Scientist: The target is a histidine phosphatase family protein from Paenibacillus.

Target sequence: MDVLVKRVDLLLVRHGTTRWNREKRYLGHTDIPLDPGGRGELAPLARELAGKAFHRIYCSDLARCRETLAIISPAHADTAIYDPRLREMDFGAWEGHTYEQLQHKPLYRQWIDSPQQVTPPGGESWADFAGRIDGFIGSLLKDVEGVCRRPAEAQTGGGAVLSRSKGMKIGGSELSRLQRIETGKAVLPGSQENETGEAALPGSKGIGDRKAALSRSQGPEDTGPESPVPPKMLIVAHGGVLRQLAVRLVPGLSFWDVYVQPGSLLRIRLSFTGETGGWDGMLVNEA

Starting minibinder: SKDPVFRALARAMYEVSRNYPFKDVDEFMDRVEKYLLKVLREKGFGEEDIERARRYIKKYRERMEEDYPEMFVLIAYFAGQE

The two are predicted to dock like this:
């Protein structure tokens, strides 16, 4: 029962800039690379992440995310989990087009007006996009459980130190949704922004991690004078995906509060609490 | 947020986003600012609140530029979850 090992830091990275981002074109499943400026933008993040260890790395399988990971953490490109559930929404027929090119098309107007009811032709419905993000979160939380289940009691059976992913208890996502129902009295989309005036503005632009997480790496730890730092997981994906992850993992977070520039990161600390029976996130900054 | 100025901004962005088309982010945010300031004055907000609204407008103008054009659909997606 080591309460201090029930925290995990997620570093969520938005891929660097592409040509279509600069040209203000819809970009989802189309597999285009970073442009030269987008590659250069990653240097500060690469320096910030240099030498950090990650217990798990997830990356969208699209080229712009693979290239971003290769630049910011080259030693880990071969050990990352490349997961297509982390792709941006598939915008179908809108891919590669600007608002100006699309604005007079009746189906595009219908989609903008009712995105949960209209599917981009050849693209992805909101329900399918949300569903694959939920699936990814389920897998993520199982891995988080595995990292945190290395307590001393796992060693009592024979003195061998084993690190395992075992029967995960994944209660967080479904319970978190129940909490959202009670905030659904929407007058405006931003009704969940921080009332404390701490605009949890997602400006975690290369904010460094809180501390090295070596102390959580696999040993049962006596929590002497220096507390262990949470293990870290890296996720490299897209703007829409990061918003979906953040609002699902952080209770009460409004999408208005999720802001990550291309080539920057958002940090979420997951904590297991008895009140929710699962994992709840908090946006964190490293001052 | 319980800040009524921010809540009015979020409502303004939602309402204006449904009155397309727009030439660019600046035109969109200009309409949002006009809508927001009109509403705040009608509701009797003071000059300190008006100045806070202008700071919000500046901040969200910068953010809209980075997520344009996707921000329009994102506003509607997340409003539909409310």
């Amino acid at each position: 029962m080591d309460v201090l090992v029930k925290r995990v830091d997620l570093l969520l990275v938005r891929h660097g800039t592409t040509r279509w981002n600069r040209e203000k074109r819809y970009l989802g499943h189309t597999d285009i690379p970073l442009d030269p400026g987008g590659r250069g933008e990653l240097a500060p993040l690469a320096r910030e992440l240099a030498g950090k260890a990650f217990h798990r790395i997830y990356c969208s399988d699209l080229a712009r995310c693979r290239e971003t990971l290769a630049i910011i953490s080259p030693a880990h490109a071969d050990t990352a989990i490349y997961d297509p559930r982390l792709r941006e929404m598939d915008f179908g027929a809108w891919e590669g087009h600007t608002y100006e090119q699309l604005q007079h098309k009746p189906l595009y107007r219908q989609w903008i007006d009712s995105p949960q009811q209209v599917t981009p032709p050849g693209g992805e419905s909101w329900a399918d996009f949300a569903g694959r993000i939920d699936g990814f979160i389920g897998s993520l939380l199982k891995d988080v459980e595995g990292v945190c289940r290395r307590p001393a009691e796992a060693q009592t059976g024979g003195g061998a130190v084993l690190s395992r992913s075992k029967g995960m208890k994944i209660g967080g996502s479904e319970l978190s949704r129940l909490q959202r129902i009670e905030t659904g009295k929407a007058v405006l989309p931003g009704s969940q922004e921080n009332e404390t005036g701490e605009a949890a503005l997602p400006g975690s632009k290369g904010i460094g991690d809180r501390k090295a997480a070596l102390s959580r790496s696999q040993g049962p730890e006596d929590t002497g004078p220096e507390s262990p730092v949470p293990p870290k997981m890296l996720i490299v994906a897209h703007g829409g995906v990061l918003r979906q992850l953040a609002v699902r993992l952080v209770p009460g977070l409004s999408f208005w509060d999720v802001y990550v520039q291309p080539g920057s990161l958002l940090r979420i600390r997951l904590s297991f609490t008895g009140e929710t029976g699962g994992w709840d996130g908090m946006l964190v900054n490293e001052a | 947020s319980k800040d009524p100025v921010f809540r009015a901004l979020a409502r303004a962005m939602y309402e204006v986003s449904r009155n397309y088309p727009f030439k660019d982010v600046d035109e969109f945010m200009d309409r949002v600012e006009k809508y927001l300031l009109k509403v705040l004055r009608e509701k009797g907000f003071g000059e300190e609140d008006i100045e806070r609204a202008r700071r919000y407008i500046k901040k969200y103008r910068e953010r809209m530029e980075e997520d344009y054009p996707e921000m329009f659909v994102l506003i509607a997606y997340f409003a539909g979850q409310e």

None of these binders has been made or tested; all structures and binding effects are predictions.

The first trial makes F72I and L74E in binder helix 4, where F72 rests on target Y99 and L74 on target R243. Is the variant predicted to bind more strongly or more weakly?

Colleague: More strongly, so it becomes the parent for later edits. The pose shifts: I72 meets target I112, while E74 lies against target W126 and F255 and forms a salt bridge with R243. Pairing that arginine with an acid plausibly helps, though neither edit is isolated.

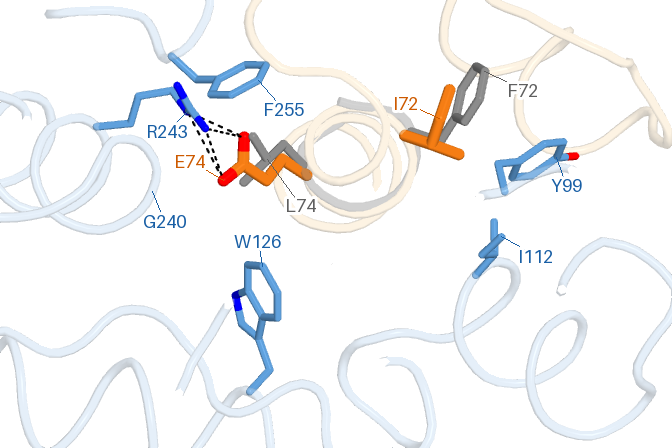
F72I and L74E near target Y99, I112 and R243, with old side chains gray, new ones orange and target residues blue. In every panel, a dashed line is a polar contact in that particular model; the discussion ignores those that don't recur across predictions.

Scientist: In helix 1, F6 leans on target W256. Would F6L be worth keeping?

Colleague: No, predicted binding declines. L6 leaves the tryptophan and only grazes target D257, which suggests that covering W256 matters.

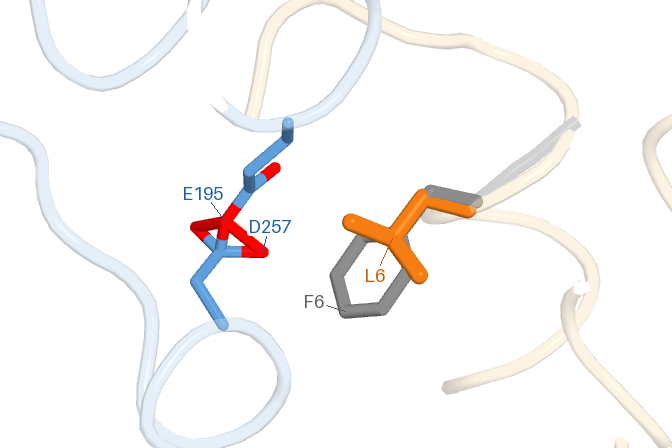
F6L near target D257, with the old binder laid onto the new pose.

Scientist: Binder loop residues Y20 and F22 lie against target R109 and Y99, and F22's backbone hydrogen-bonds to target Q103. Which way does binding move with Y20E and F22L?

Colleague: Sharply downward in the prediction, so the parent stays. No reliable pose emerges, leaving the new contacts unknown. Removing both aromatic rings may cost the loop too much packing.

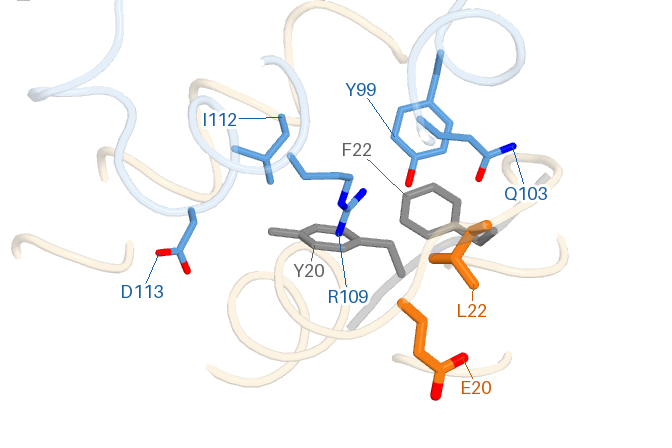
Y20E and F22L with target Y99, Q103 and R109.

Scientist: Next along that loop, K23 just brushes target E100. Does K23Q make a better binder?

Colleague: No, a worse one by prediction, and it is dropped. Q23 still brushes E100, but binder Y20 loses contact with target R109. The lysine may offer a longer-range attraction that neutral glutamine lacks.

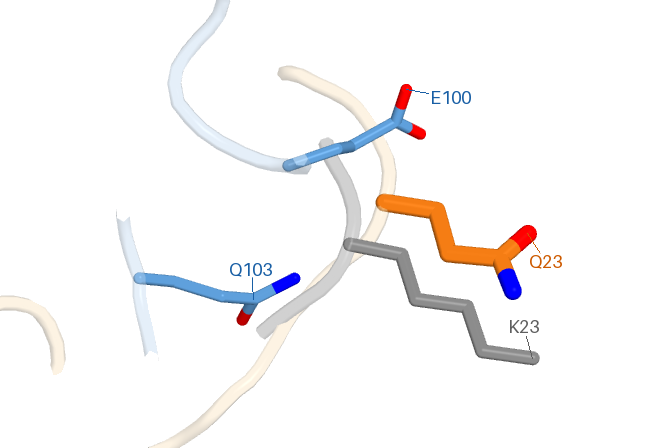
K23Q beside target E100 and Q103.

Scientist: In helix 4, E70 touches target Y26 and F91 and hydrogen-bonds to the L27 backbone, while E74 pairs with target R243. Do E70M and E74L damage the interface?

Colleague: Yes, binding is expected to suffer, so both glutamates stay. M70 keeps only F91, and L74 touches R243 without a salt bridge. Binder R63 and E66 also lose hydrogen bonds. Hydrophobic replacements seem not to repay the lost polar contacts, though either edit could be responsible.

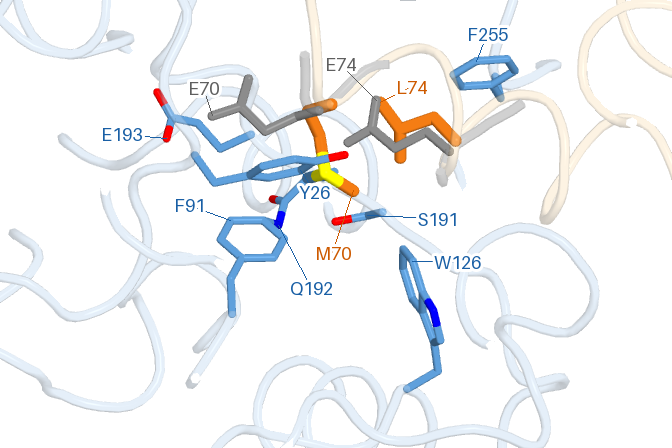
E70M and E74L among target Y26, F91, W126 and F255.

Scientist: R63 in helix 3 hydrogen-bonds to the backbones of target W256 and V258, and binder loop residue D67 forms salt bridges with target R14 and R243. What do R63Y and D67Q do to the complex?

Colleague: They greatly weaken it in the prediction and are set aside. In a shifted pose, Y63 keeps target V258 and Y259 but loses W256, and Q67 makes only hydrogen bonds to the arginines. Losing the charge pairing, the W256 contact or both may explain it.

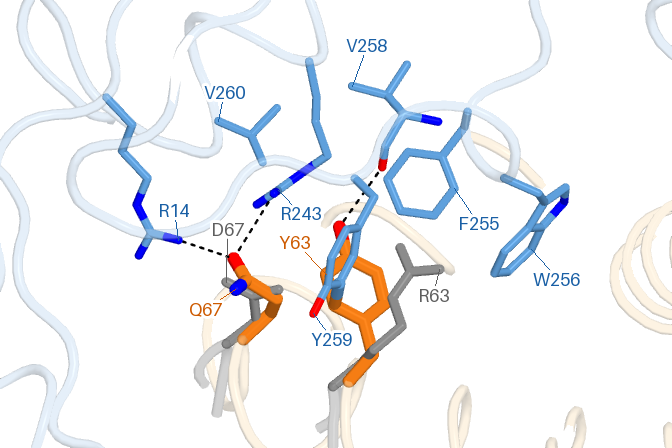
R63Y and D67Q with target R14, R243, W256, V258 and Y259.

Scientist: F6 covers target W256, and E65 in helix 3 hydrogen-bonds through its backbone to target K24. Is the variant with F6D and E65R stronger or weaker than the parent?

Colleague: Far weaker, as computed, so neither is kept. D6 finds no stable partner, and R65 hardly reaches K24. Aspartate is a poor cover for tryptophan, and arginine may repel the lysine; their shares cannot be separated.

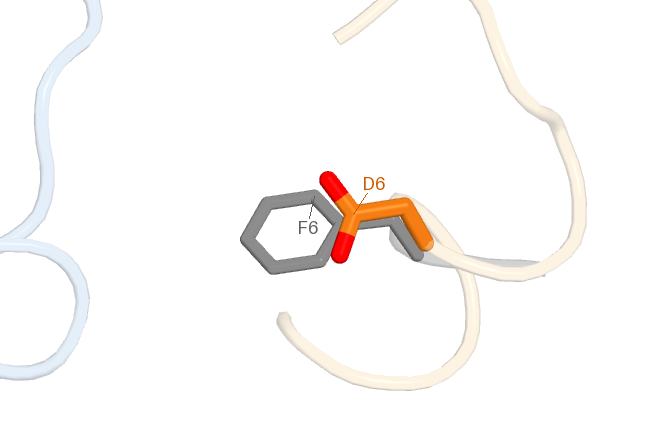
F6D, with the old binder laid onto the new pose and no target residue close enough to draw.

Scientist: S17 in helix 1 skims target I112. Would S17L be worth adopting?

Colleague: Yes, predicted binding improves, and this becomes the parent. L17 settles against I112, probably supplying hydrophobic surface that serine cannot. The pose shifts, and the backbones of binder L17 and R18 hydrogen-bond to target R109, although binder Y20 loses that residue.

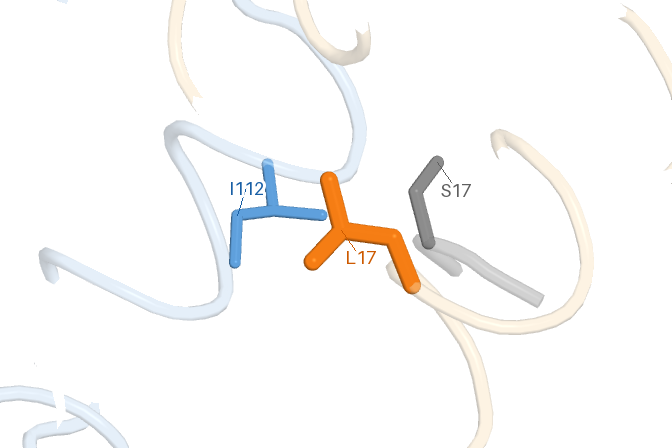
S17L next to target I112.

Scientist: In this parent, F6 still sits on target W256 and E65 only grazes target K24. Where does binding go with F6L and E65K?

Colleague: Nowhere; the prediction stays about flat and the parent stands. The pose shifts, and K65's backbone bonds to K24. This time L6 holds on to W256, which may be why leucine is tolerated here.

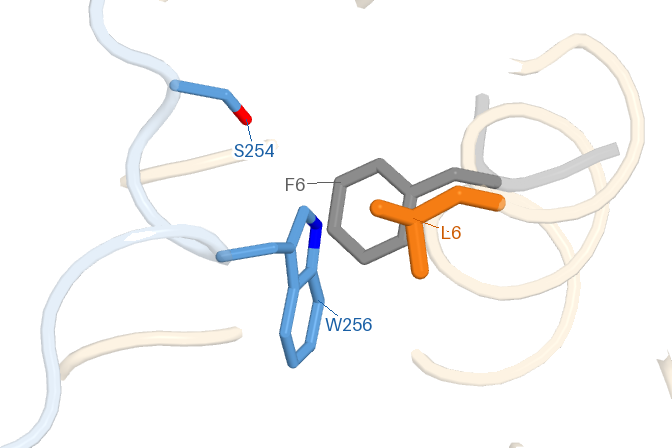
F6L beside target S254 and W256.

Scientist: The loop's F22 rests on target Y99, and A76 in helix 4 scarcely reaches target P115. Do F22N and A76I improve the binder?

Colleague: No, modelled binding is about the same, so they are left out. N22 keeps the backbone bonds to target Y99 and Q103 without the ring's packing, while I76 fits against target W111, I112 and P115. A gain may be offsetting a loss.

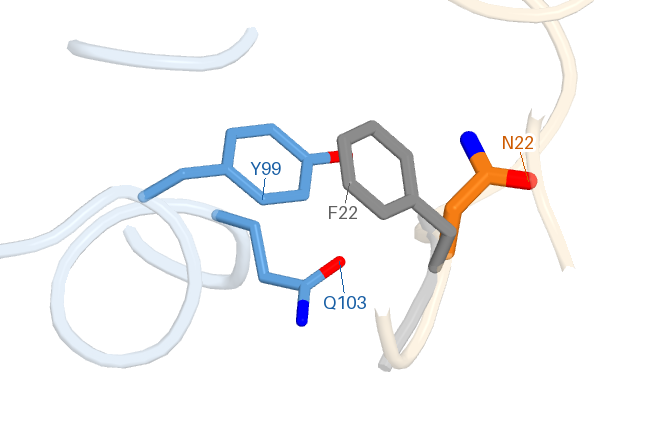
F22N near target Y99 and Q103, with the old binder laid onto the new pose.

Scientist: In helix 4, E74 pairs with target R243, and Y77 nestles among target M89, P115, Q116 and W126. Do E74Y and Y77L harm the interface?

Colleague: No, binding is predicted to hold, though the parent remains. Y74 lies against target R243 and F255 without the salt bridge. L77 loses M89 and a hydrogen bond to the P115 backbone but keeps the other packing. The bridge thus seems dispensable here, perhaps because an aromatic ring also suits arginine.

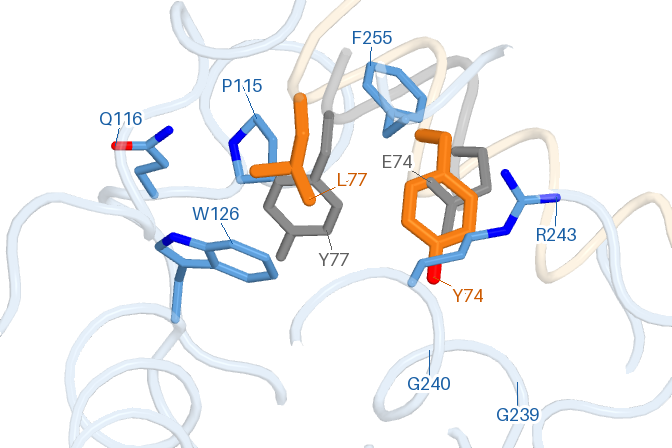
E74Y and Y77L with target P115, Q116, W126, R243 and F255.

Scientist: Back where F6 meets target W256, what does F6M alone do to the strength of the complex?

Colleague: Nothing notable in the prediction, so the parent is unchanged. M6 also covers W256, suggesting that a flexible hydrophobic chain can replace the ring.

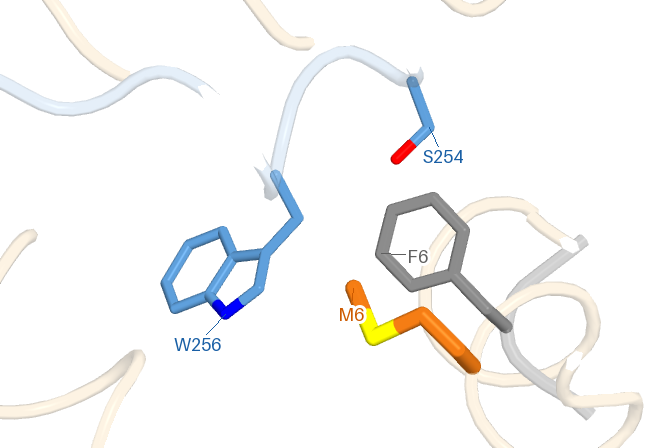
F6M beside target S254 and W256.

Scientist: M71 in helix 4 has no consistent partner, while Y77 occupies the patch around target P115. With M71Y and Y77L, is binding stronger or weaker?

Colleague: Neither; it is computed to be on par with the parent, which stays. Y71 merely brushes target R243 and Y259, probably adding little. L77 retains target P115 and W126, which may be enough.

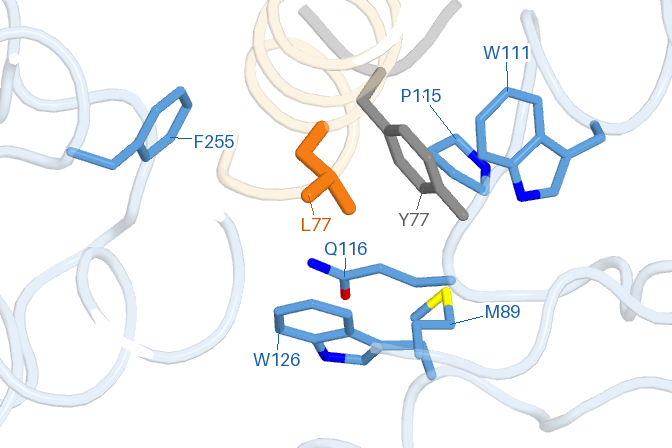
Y77L among target M89, W111, P115, Q116 and W126.

Scientist: In the binder's loops, D67 pairs with target R14 and hydrogen-bonds to Y259, while terminal E82 makes no lasting contact. Are D67E and E82D worth keeping?

Colleague: Not especially; predicted binding barely changes, and they are not carried forward. E67 preserves both interactions, and D82 stays free. Charge appears to matter more than length at position 67.

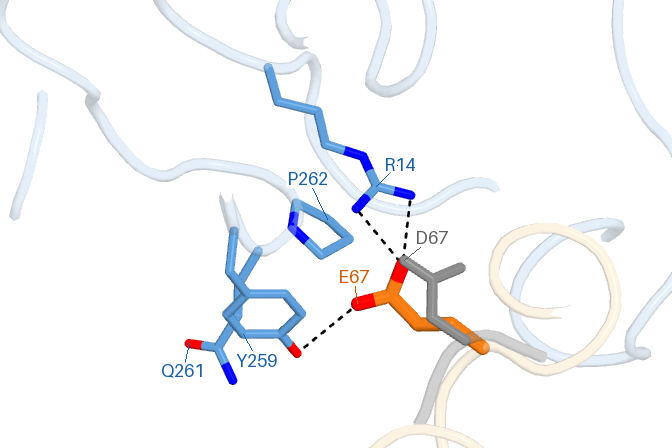
D67E with target R14 and Y259.

Scientist: E65 lightly touches target K24, and I72 in helix 4 now leans on target Y99. Which way do E65D and I72V move binding?

Colleague: Downward, by prediction, so both are dropped. D65's backbone bonds to K24, and V72 still meets Y99. Binder E66 and D67 lose hydrogen bonds, but D67 gains a salt bridge with target R243. These mixed changes don't clearly explain the decline.

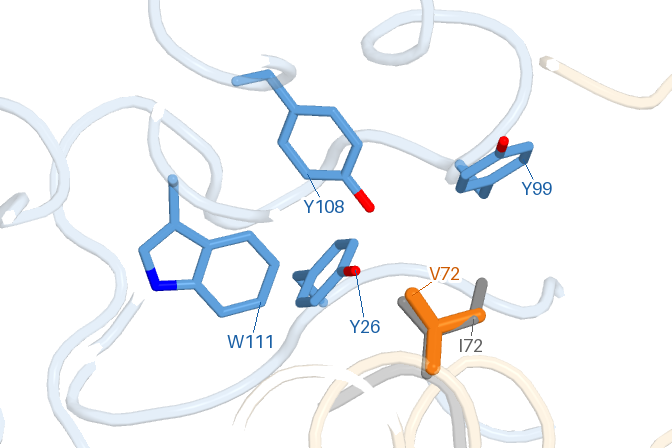
I72V among target Y26, Y99, Y108 and W111.

Scientist: F6 contacts target W256, while Y68 in helix 4 lies against target K24 and Y99 and hydrogen-bonds to E100. Do F6M and Y68L make a better binder?

Colleague: Yes, they are predicted to, and both are kept. M6 stays on W256, L68 only skims K24 and Y99, and binder P69 gains contact with target R25. Since F6M alone is neutral in this parent, Y68L probably drives the gain, although its reduced contacts don't show why.

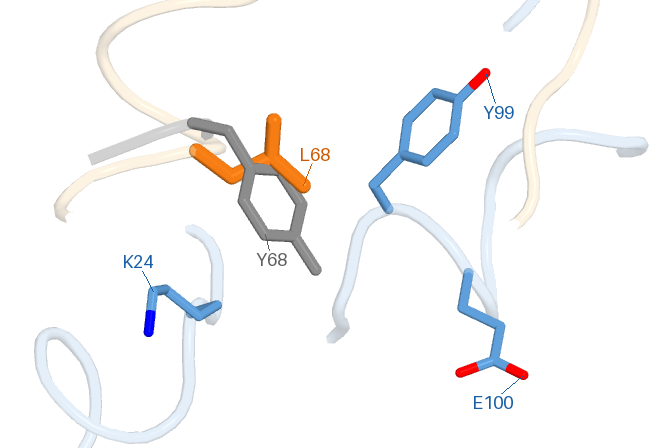
Y68L near target K24, Y99 and E100.

Scientist: Which design is best overall?

Colleague: That one, carrying F6M, S17L, Y68L, F72I and L74E. It is predicted to bind far better than the start, with a confidently modelled interface.

Final sequence: SKDPVMRALARAMYEVLRNYPFKDVDEFMDRVEKYLLKVLREKGFGEEDIERARRYIKKYRERMEEDLPEMIVEIAYFAGQE

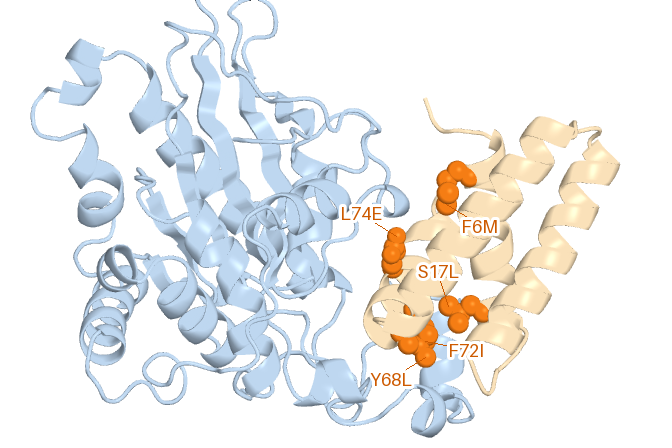
The final complex, with the target pale blue, the binder pale orange and side chains that differ from the start as orange spheres.

Scientist: What does this target want from a binder?

Colleague: The predictions favor hydrophobic contacts from helix 1: phenylalanine or methionine at 6 on target W256, and leucine at 17 on target I112. Helix 4 supplies much of the packing, with I72 on target Y99 and tyrosine or leucine at 77 against target P115 and W126. Leucine appears preferable to tyrosine at 68.

They also favor an acid at binder position 67 for target R14, and glutamates at 70 and 74 near target R243, though tyrosine is tolerated at 74. Keep binder K23, and avoid uncovering target W256 or shortening binder 65 and 72 together. The largest predicted losses come from paired edits, so avoid those pairs: Y20E with F22L, R63Y with D67Q, and F6D with E65R.